# Replacements in an antibody Fv against a Flavobacteriia ACB domain-containing protein

The target is an ACB domain-containing protein from Flavobacteriia: MSDDSLLKERFNKAVKLALEMDTLPPDIMLEFYAYYKQATKGDDFSFNANQEQDLRSSFKYNAWMQLRGISPKKAQKEYIKLVEKYTNQKIS

The starting Fv, numbered sequentially along each chain, is: VH: QVQLVQSGAEVKKPGSSVKVSCKASGYTFTYYFMNWVRQAPGQGLEYLGIIDLYNDKTNYNEKFKGRVTITADKSTSTAYMELSSLRSEDTAVYYCARGKLTPVPMRYDIDVWGQGTMVTVSS VL: DVVMTQSPLSLPVTLGQPASISCRSSQSLVDDDGITLLYWFQQRPGQSPRRLIYQGSNRDSGVPDRFSGSGSGTDFTLKISRVEAEDVGVYYCMQGFGMTRTFGQGTKLEIK

A model of the two together, with the target as the first chain:
């Protein structure tokens, strides 16, 4: 199994584990969102323009844009670190 | 322990207003959302609206536009729903329901409900 | 608004037998991240609703594993593998895609 396949598997585990978390301070929640979007969509910010409206859409979009240029692979690693930090669990 | 405790039953006349409270405990109030849902006797669930407790933004079901107002008092961890110009068809149990953010995709899912507040509108 | 249609509206079942409740939405409930914004709630007689399933198939904490949610796009199913007496009540699906949440009509589960 390649290193990239292992990373994707760990990222998917992190996403599933994060669903069980208690809600965190808004800035931290935006950090999770931003790294998730960068991990899955990269710099394709056009996805946000045509999708769901919610009560935090502008903050979400701005937080994601601040990660412009970070590779999706690096964003996956950062997302995993965030989930490990706030769940106190190791994702292997 | 997460709890949502609502104010007691109310009997109202047509044309008046009602304000239902929902006191939250066991979690950090301002990190979450509060939804309001009602249920007429023997009927299903009907969504009224939501407040973002971080920034006080609201969204209301268009059916109730102009009649429903959702507010909060952060110092007491209490959300409120006010319904004006009451009619007999507004007779229902009114629920508050917490909206919990998931970190991905950062959605506010209803997870915990209050015990309900019966509002009866009769002449 | 997204219209949610449940079937059946009344579901008599023999204790120990499986039960299946269908929910259909008027549009896809899958967001651009592939997350299904479909929820199931149980309302026991005289009680407030309780969440069973969130985001399509995730079982809430404390919900027995005999409950499962499945489905795709617009067609969703809640299954109870072996109905117990405590499962009596009304089951609602809800969509979380739109800003205004909408519920199915409810399915009343009764023991025969």
């Amino acid at each position: 199994m390649s290193d990239d396949s292992l990373l994707k598997e760990r990222f998917n585990k992190a996403v599933k584990l994060a669903l069980e978390m208690d809600t965190l301070p808004p800035d931290i929640m935006l950090e999770f969102y931003a790294y998730y979007k960068q991990a899955t969509k990269g710099d394709d910010f056009s996805f946000n323009a045509n999708q769901e409206q919610d009560l935090r859409s502008s903050f979400k979009y701005n937080a994601w844009m601040q990660l412009r240029g970070i590779s999706p692979k690096k964003a996956q690693k950062e997302y995993i670190k965030l989930v490990e930090k706030y769940t106190n669990q190791k994702i292997s | 322990q997460v709890q949502l405790v609502q104010s007691g039953a109310e009997v109202k006349k047509p044309g008046s207003s009602v304000k239902v409270s929902c006191k939250a405990s066991g979690y950090t109030f301002t990190y979450y959302f509060m939804n309001w849902v009602r249920q007429a006797p023997g009927q299903g669930l009907e969504y009224l609206g939501i407040i973002d407790l971080y920034n006080d933004k609201t969204n209301y079901n268009e059916k109730f536009k102009g009649r429903v107002t959702i507010t909060a008092d952060k110092s007491t961890s209490t959300a409120y729903m006010e319904l004006s110009s009451l009619r007999s068809e507004d007779t229902a149990v009114y629920y508050c329901a917490r909206g919990k953010l998931t970190p991905v995709p950062m959605r506010y899912d209803i997870d915990v409900w209050g015990q309900g507040t019966m509002v009866t509108v009769s002449s | 608004d997204v219209v949610m249609t449940q079937s059946p509206l009344s579901l008599p079942v023999t204790l120990g037998q499986p039960a299946s409740i269908s929910c259909r939405s008027s549009q896809s409930l899958v967001d651009d991240d592939g997350i299904t914004l479909l929820y199931w709630f149980q309302q026991r007689p005289g009680q407030s609703p309780r969440r069973l399933i969130y985001q399509g198939s995730n079982r809430d904490s404390g919900v027995p594993d005999r409950f499962s949610g499945s489905g795709s796009g617009t067609d969703f199913t809640l299954k109870i593998s072996r109905v117990e007496a405590e499962d009596v009540g009304v089951y609602y699906c809800m969509q979380g895609f739109g800003m205004t949440r909408t519920f199915g009509q409810g399915t009343k589960l009764e023991i025969k």

Every structure and outcome here is a model's prediction, and none has been checked by experiment.

## Trial 1: heavy-chain Tyr31Leu + Lys100Leu

Heavy-chain Tyr31 lies along target Thr23 to Pro26, while Lys100 touches target Asp22 and hydrogen-bonds to the Met21 backbone. Can leucine stand in for both?

Computed binding goes down, so the starting design remains the template, the design on which the next trial builds. Leu31 keeps only target Leu24 and Pro25, and Leu100 just grazes Thr23. Losing a broad ring, a hydrogen-bond donor or both probably explains the drop.

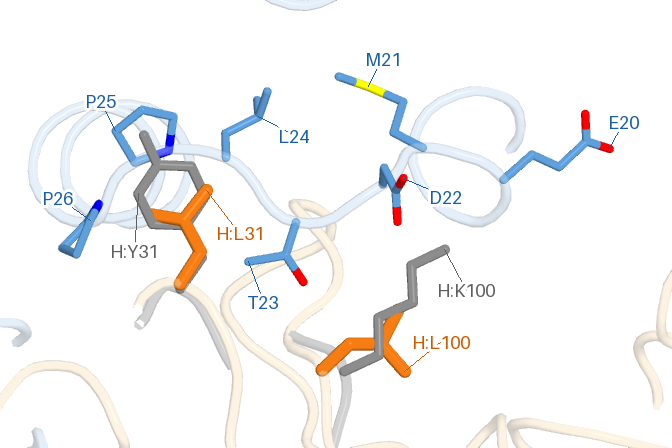
Heavy-chain Tyr31Leu + Lys100Leu beside target Glu20 to Pro26, with old side chains gray, new ones orange and target residues blue. Dashes in these pictures mark polar contacts in a single prediction; the discussion ignores those that don't recur across predictions.

## Trial 2: heavy-chain Asn55Tyr + Pro105Gly + light-chain Phe97Ile

Heavy-chain Asn55 skims target Leu55 and Phe59, Pro105 skims target Tyr33 and Lys60, and light-chain Phe97 has no lasting contact. What follows when they become tyrosine, glycine and isoleucine?

The combination is predicted to be advantageous and becomes the template. Tyr55 rests against target Arg56 and Phe59, the Gly105 backbone hydrogen-bonds to target Lys60, and Ile97 stays unengaged. Nearby, heavy-chain Pro103 gains a backbone bond to target Tyr79, and Val104 reaches target Val15 and Leu19. Glycine may let CDR-H3 settle more closely, though its share is not isolated.

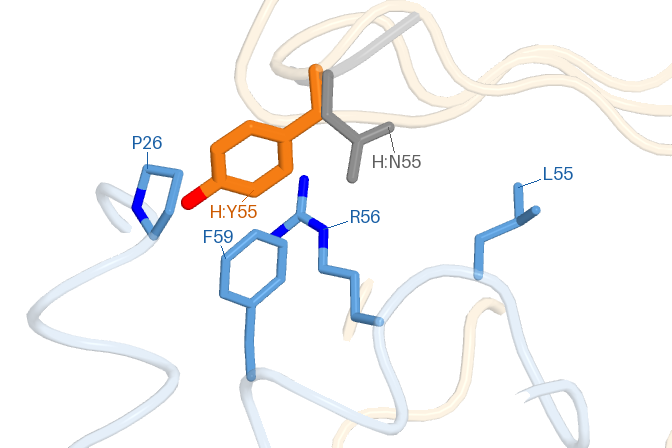
Heavy-chain Asn55Tyr with target Pro26, Leu55, Arg56 and Phe59.

## Trial 3: heavy-chain Tyr55Asn + Leu101Ile + Tyr108Asn

Heavy-chain Tyr55 contacts target Arg56 and Phe59, Leu101 meets target Thr23 and Met29, and Tyr108 touches target Asp54 and bonds to the Leu55 backbone. What if both tyrosines become asparagine, and the leucine isoleucine?

Computed binding is about the same, and the template stays. Ile101 preserves leucine's contacts, while both asparagines largely disengage. Heavy-chain Ile50 and Asp52 now meet target Leu55, which may compensate. Neither ring seems indispensable in this setting.

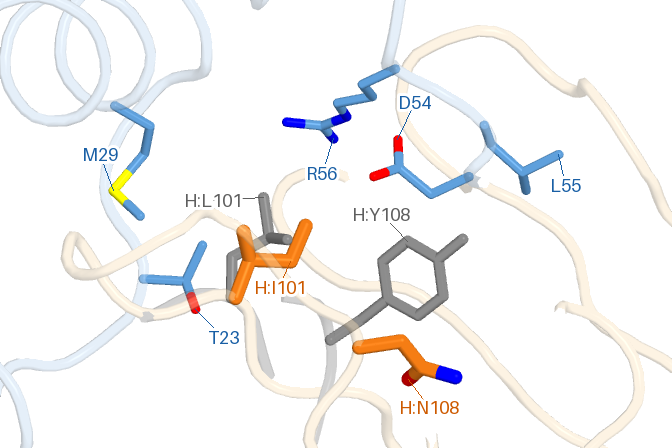
Heavy-chain Leu101Ile + Tyr108Asn with target Thr23, Met29, Asp54, Leu55 and Arg56.

## Trial 4: heavy-chain Pro103Ala + light-chain Gly34Asp

Heavy-chain Pro103 sits among target Ala18, Met21, Met29 and Phe32, whereas light-chain Gly34 has no stable partner. How does alanine at the first site fare with aspartate at the second?

By the model, this design is more likely to bind, and both replacements enter the template. Ala103 retains only target Phe32 and the backbone bond to Tyr79. Asp34 forms a salt bridge with target Lys41, and light-chain Asp33 gains a hydrogen bond to target Tyr33. Another acid plausibly suits this lysine-bearing patch, but alanine may contribute too.

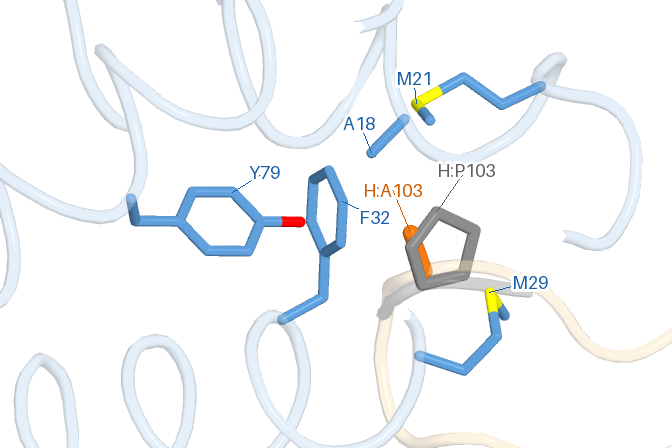
Heavy-chain Pro103Ala with target Ala18, Met21, Met29, Phe32 and Tyr79.

## Trial 5: heavy-chain Thr102Val + Ala103Leu + Arg107Trp

In CDR-H3, Thr102 brushes target Leu19 and Met29, Ala103 meets target Phe32 and Tyr79, and Arg107 pairs with target Asp54. What does a more hydrophobic set of valine, leucine and tryptophan do?

Computed binding falls sharply. Val102 contacts target Leu19, and Leu103 reaches target Ala18, Met21 and Met29 but gives up the Tyr79 bond. Trp107 cannot form the salt bridge. The added bulk may unseat the loop, even as it makes more nonpolar contact.

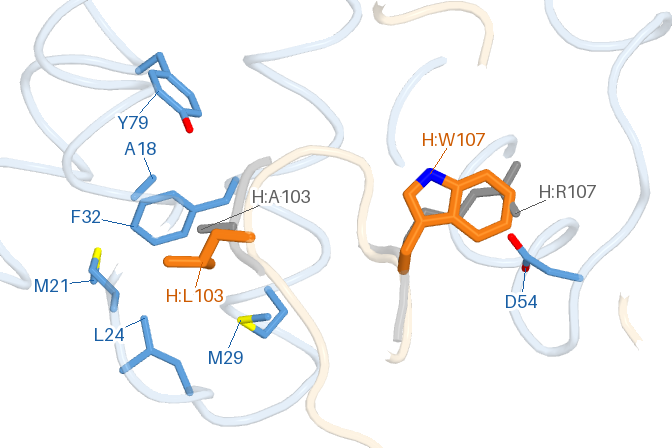
Heavy-chain Ala103Leu + Arg107Trp with target Ala18, Met21, Met29, Phe32, Asp54 and Tyr79.

## Trial 6: heavy-chain Tyr55Arg + Val104Asp + Gly105Ala

Heavy-chain Tyr55 touches target Pro26, Arg56 and Phe59; Val104 nestles among target Val15, Ala18, Leu19 and Tyr36; and Gly105 bonds to target Lys60. How are arginine, aspartate and alanine received at these respective sites?

Together they are predicted to be damaging. Arg55 keeps target Phe59 and bonds to the Leu55 backbone, while Ala105 keeps glycine's bond and adds target Tyr36. Asp104 loses target Val15 and Ala18. The cost of placing a charge in this hydrophobic patch is a likely contributor.

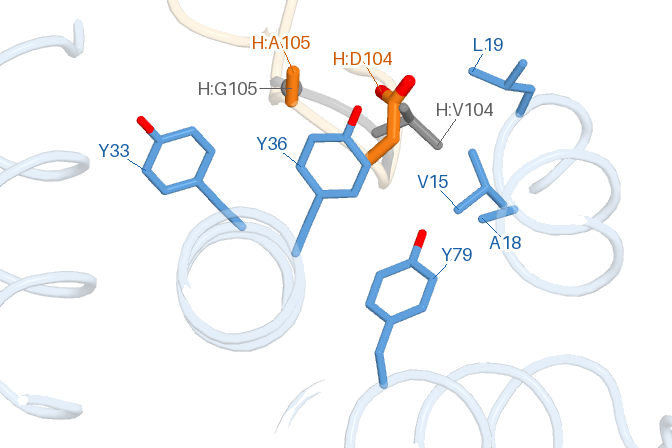
Heavy-chain Val104Asp + Gly105Ala with target Val15, Ala18, Leu19, Tyr33 and Tyr36.

## Trial 7: light-chain Asn58Tyr

Light-chain Asn58, in CDR-L2, scarcely reaches target Leu19. Does a tyrosine there make a difference?

The replacement is predicted to be tolerated, with no clear gain, and is not carried forward. The ring does lie against target Leu19, but that contact apparently adds little.

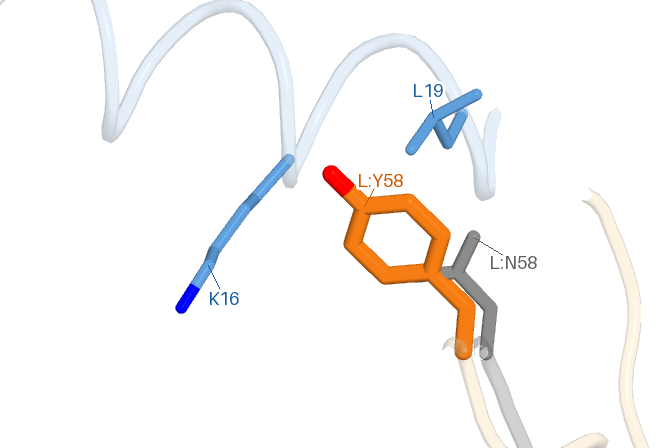
Light-chain Asn58Tyr with target Lys16 and Leu19.

## Trial 8: heavy-chain Tyr55Thr + Tyr108Phe + light-chain Tyr54Thr

Heavy-chain Tyr55 covers target Pro26, Arg56 and Phe59, Tyr108 engages target Asp54 and Leu55, and light-chain framework Tyr54 touches target Leu19. What happens with threonine, phenylalanine and threonine in their places?

The model makes this design far less likely to bind. None of the new residues holds a contact, and light-chain Asp33 loses its bond to target Tyr33. Since trial 3 removes both heavy-chain tyrosines at little cost, suspicion falls on losing light-chain Tyr54, or on these particular substitutes.

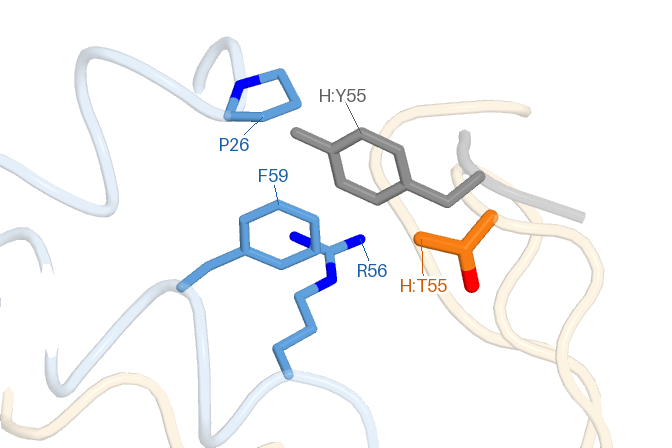
Heavy-chain Tyr55Thr with target Pro26, Arg56 and Phe59.

## Trial 9: heavy-chain Asp52Pro + Leu101Asn + Tyr108Asn

Heavy-chain Asp52, in CDR-H2, forms a salt bridge with target Arg56. Leu101 contacts target Thr23 and Met29, and Tyr108 contacts target Asp54 and Leu55. Where do a proline at 52 and asparagines at the other two lead?

They lead to a steep drop in computed binding. Pro52 touches target Leu55 but offers no charge, Asn101 keeps target Thr23 while losing Met29, and Asn108 disengages. The bond from heavy-chain Ala103 to target Tyr79 also disappears. Asn108 is tolerated in trial 3, so the missing salt bridge or the polar residue at 101 seems more responsible.

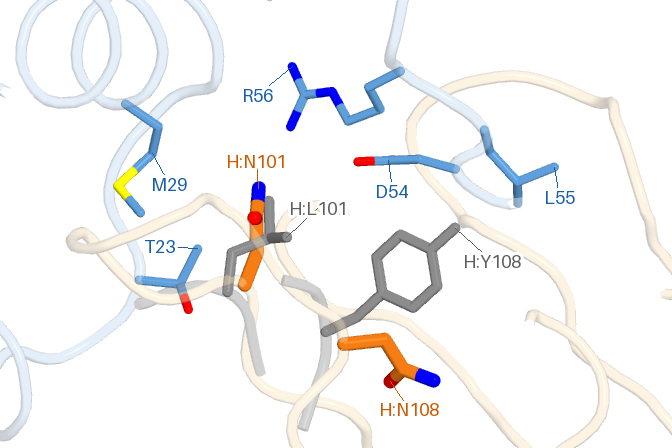
Heavy-chain Leu101Asn + Tyr108Asn with target Thr23, Met29, Asp54, Leu55 and Arg56.

## Trial 10: heavy-chain Thr102Ser + Ala103Pro + Arg107Lys

Heavy-chain Thr102 grazes target Leu19 and Met29, Ala103 meets target Phe32 and Tyr79, and Arg107 pairs with target Asp54 while lying near the positive Lys60. What about serine, proline and lysine here?

Computed binding holds level, leaving the template unchanged. Ser102 behaves like threonine, and Pro103 regains target Ala18, Met21 and Met29 while keeping the Tyr79 bond. Lys107 loses the salt bridge and remains near target Lys60. These modest changes in size probably preserve the loop's fit.

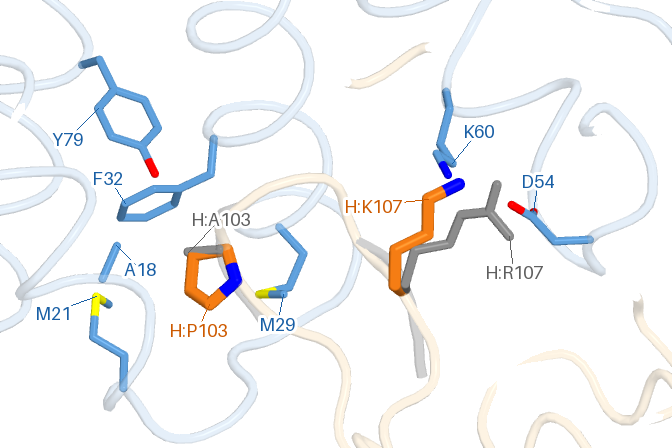
Heavy-chain Ala103Pro + Arg107Lys with target Met21, Met29, Phe32, Asp54, Lys60 and Tyr79.

## Trial 11: heavy-chain Lys100Ile + Val104Trp + light-chain Met99Tyr

Heavy-chain Lys100 bonds to the target Met21 backbone, Val104 occupies the patch around target Ala18, and light-chain Met99 lines target Gln53 to Leu55. How do isoleucine, tryptophan and tyrosine compare?

This set is predicted to be severely damaging. Ile100 loses the bond, Trp104 trades target Ala18 and Tyr36 for a backbone bond to Tyr33, and Tyr99 loses target Leu55. Heavy-chain Tyr32 and Leu101 also release their bonds to target Thr23, suggesting that the larger rings displace neighbouring parts of the interface.

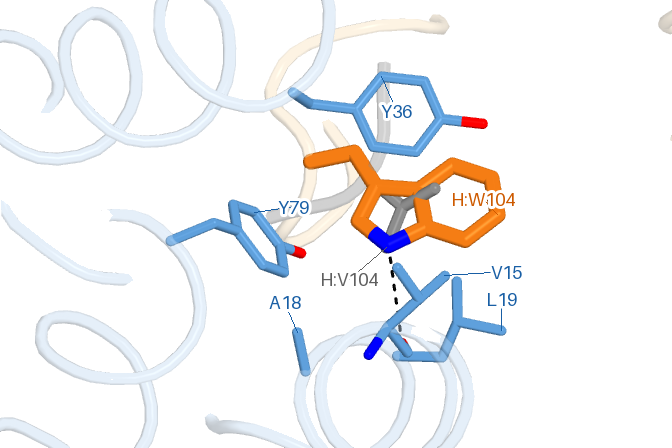
Heavy-chain Val104Trp with target Val15, Ala18, Leu19, Tyr36 and Tyr79.

## Trial 12: heavy-chain Tyr32Thr + light-chain Asp33Tyr

Heavy-chain Tyr32 hydrogen-bonds to the target Thr23 backbone. Light-chain Asp33 bonds to target Tyr33 and Tyr36 and pairs with Lys37. What if the first shrinks to threonine and the second grows to tyrosine?

Binding becomes much less likely, by the model. Thr32 no longer reaches the target. The new light-chain tyrosine keeps the hydrogen bonds and lies against target Tyr33, Tyr36 and Lys37, but the salt bridge is gone. Extra packing apparently cannot repay the lost polar anchors.

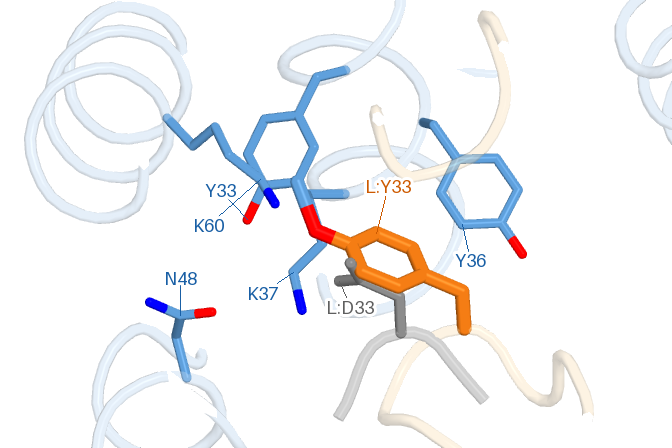
Light-chain Asp33Tyr with target Tyr33, Tyr36 and Lys37.

## Trial 13: heavy-chain Tyr31Met + Lys100Val + Gly105Trp

Heavy-chain Tyr31 lines target Thr23 to Pro25, while Lys100 and Gly105 bond to target Met21 and Lys60 respectively. What comes of methionine, valine and tryptophan at these sites?

Computed binding goes down a long way. Met31 loses target Thr23, and Val100 loses lysine's hydrogen bond. Trp105 adds target Leu19 and Tyr36, but light-chain Tyr54 parts from Leu19 and heavy-chain Ala103 loses its bond to target Tyr79. Crowding by tryptophan may compound losses like those of trial 1.

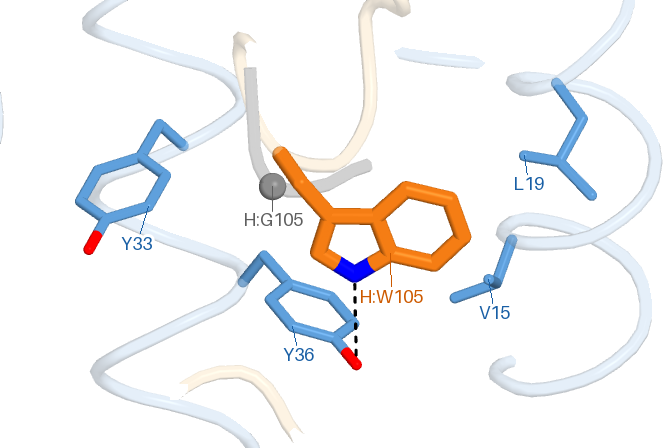
Heavy-chain Gly105Trp with target Val15, Leu19, Tyr33 and Tyr36.

## Trial 14: heavy-chain Arg107Lys

Heavy-chain Arg107 has both an opposite charge, target Asp54, and a like charge, target Lys60, close by. What does lysine do as the only replacement?

Computed binding goes up, and Lys107 joins the template. It makes no persistent target contact, leaving both charges behind. Heavy-chain Lys100 gains a bond to the target Leu19 backbone and Tyr108 switches its bond to target Asp54, although Gly105 loses its bond to target Lys60. Reduced repulsion or this rearrangement may explain the gain, which the accompanying replacements in trial 10 seem to mask.

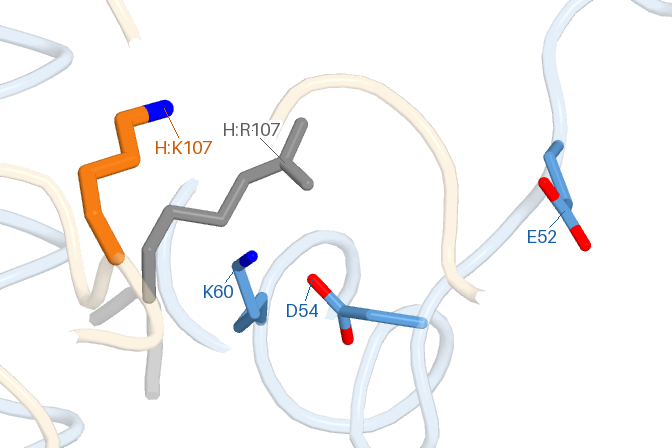
Heavy-chain Arg107Lys with target Glu52, Asp54 and Lys60.

## Trial 15: heavy-chain Val104Met

Heavy-chain Val104 contacts target Val15, Ala18, Leu19 and Tyr36. How does methionine, also hydrophobic but longer, suit the site?

This single replacement is predicted to be strongly damaging. Met104 keeps all those partners except Ala18, and heavy-chain Tyr108 loses its bond to target Asp54. Such small contact changes hardly explain so large a drop, but the site may require valine's compact, branched shape.

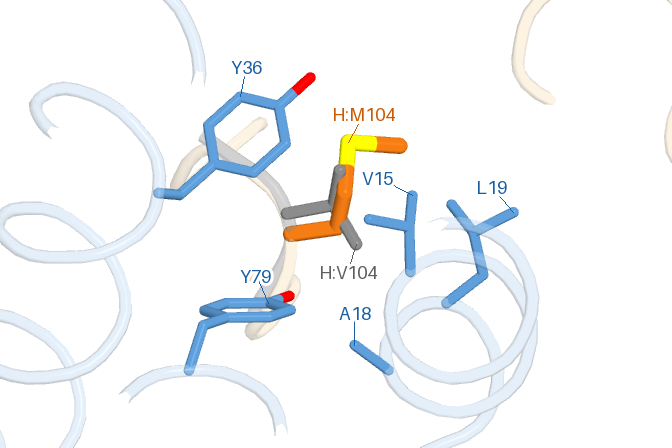
Heavy-chain Val104Met with target Val15, Ala18, Leu19, Tyr36 and Tyr79.

## Trial 16: heavy-chain Tyr54Phe + Met106Val

Heavy-chain Tyr54 rests on target Pro26, and Met106 spans target Met29, Leu30, Tyr33, Arg56 and Lys60. Can phenylalanine and valine do the same work?

The pair is less likely to bind, by the model, and is set aside. Phe54 retains target Pro26, whereas Val106 loses target Leu30 and Arg56 despite gaining a backbone bond to Lys60. Valine's shorter reach is the more plausible cause, though it is not tested alone.

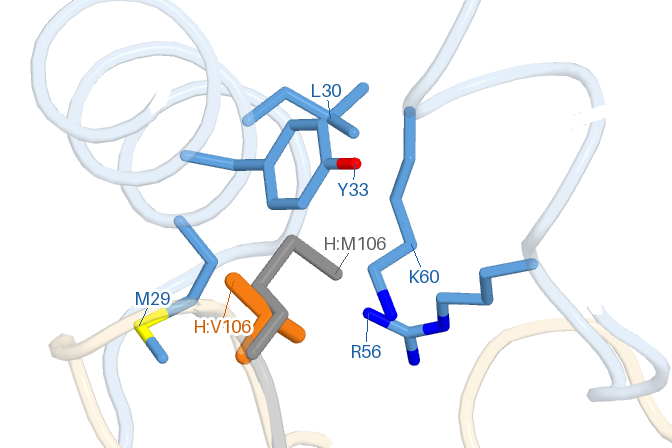
Heavy-chain Met106Val with target Met29, Leu30, Tyr33, Arg56 and Lys60.

## The resulting design and what the target wants

The best design is the template from trial 14, carrying heavy-chain Asn55Tyr + Pro103Ala + Pro105Gly + Arg107Lys and light-chain Gly34Asp + Phe97Ile. Its computed binding is far above that of the start, and its interface is modelled with confidence.

Its sequence is: VH: QVQLVQSGAEVKKPGSSVKVSCKASGYTFTYYFMNWVRQAPGQGLEYLGIIDLYYDKTNYNEKFKGRVTITADKSTSTAYMELSSLRSEDTAVYYCARGKLTAVGMKYDIDVWGQGTMVTVSS VL: DVVMTQSPLSLPVTLGQPASISCRSSQSLVDDDDITLLYWFQQRPGQSPRRLIYQGSNRDSGVPDRFSGSGSGTDFTLKISRVEAEDVGVYYCMQGIGMTRTFGQGTKLEIK

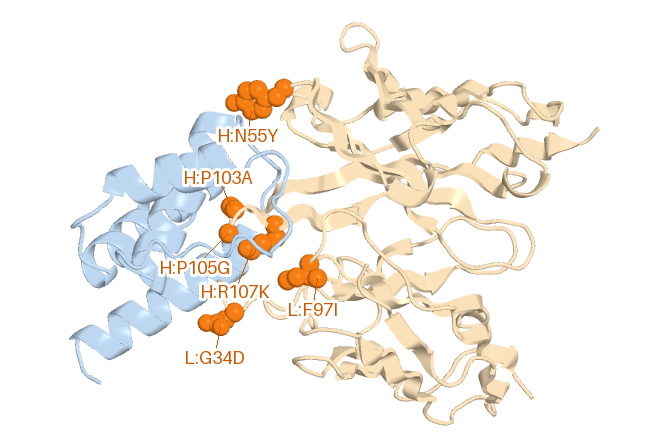
The whole final complex, with the target pale blue, the binder pale orange and side chains that differ from the start as orange spheres.

The predictions favor a closely fitted CDR-H3 against the target's helices. In the heavy chain, that means compact Val104 against target Val15, Ala18, Leu19 and Tyr36, a small residue at 103 whose backbone can reach target Tyr79, glycine at 105, long Met106, and lysine over arginine at 107. Of these, only the preferences at 104 and 107 rest on single replacements.

Around this core, the favored designs keep heavy-chain Tyr31, Tyr32, Lys100 and an aliphatic residue at 101 along the target's Met21 to Pro25 loop, and light-chain Met99 against target Gln53 to Leu55. They also place acids opposite target bases: heavy-chain Asp52 at Arg56, and the light-chain CDR-L1 aspartates near Lys37 and Lys41. The predictions argue against extra bulk at heavy-chain 103 to 105, a negative charge at 104, and trading these polar anchors for hydrophobic surface.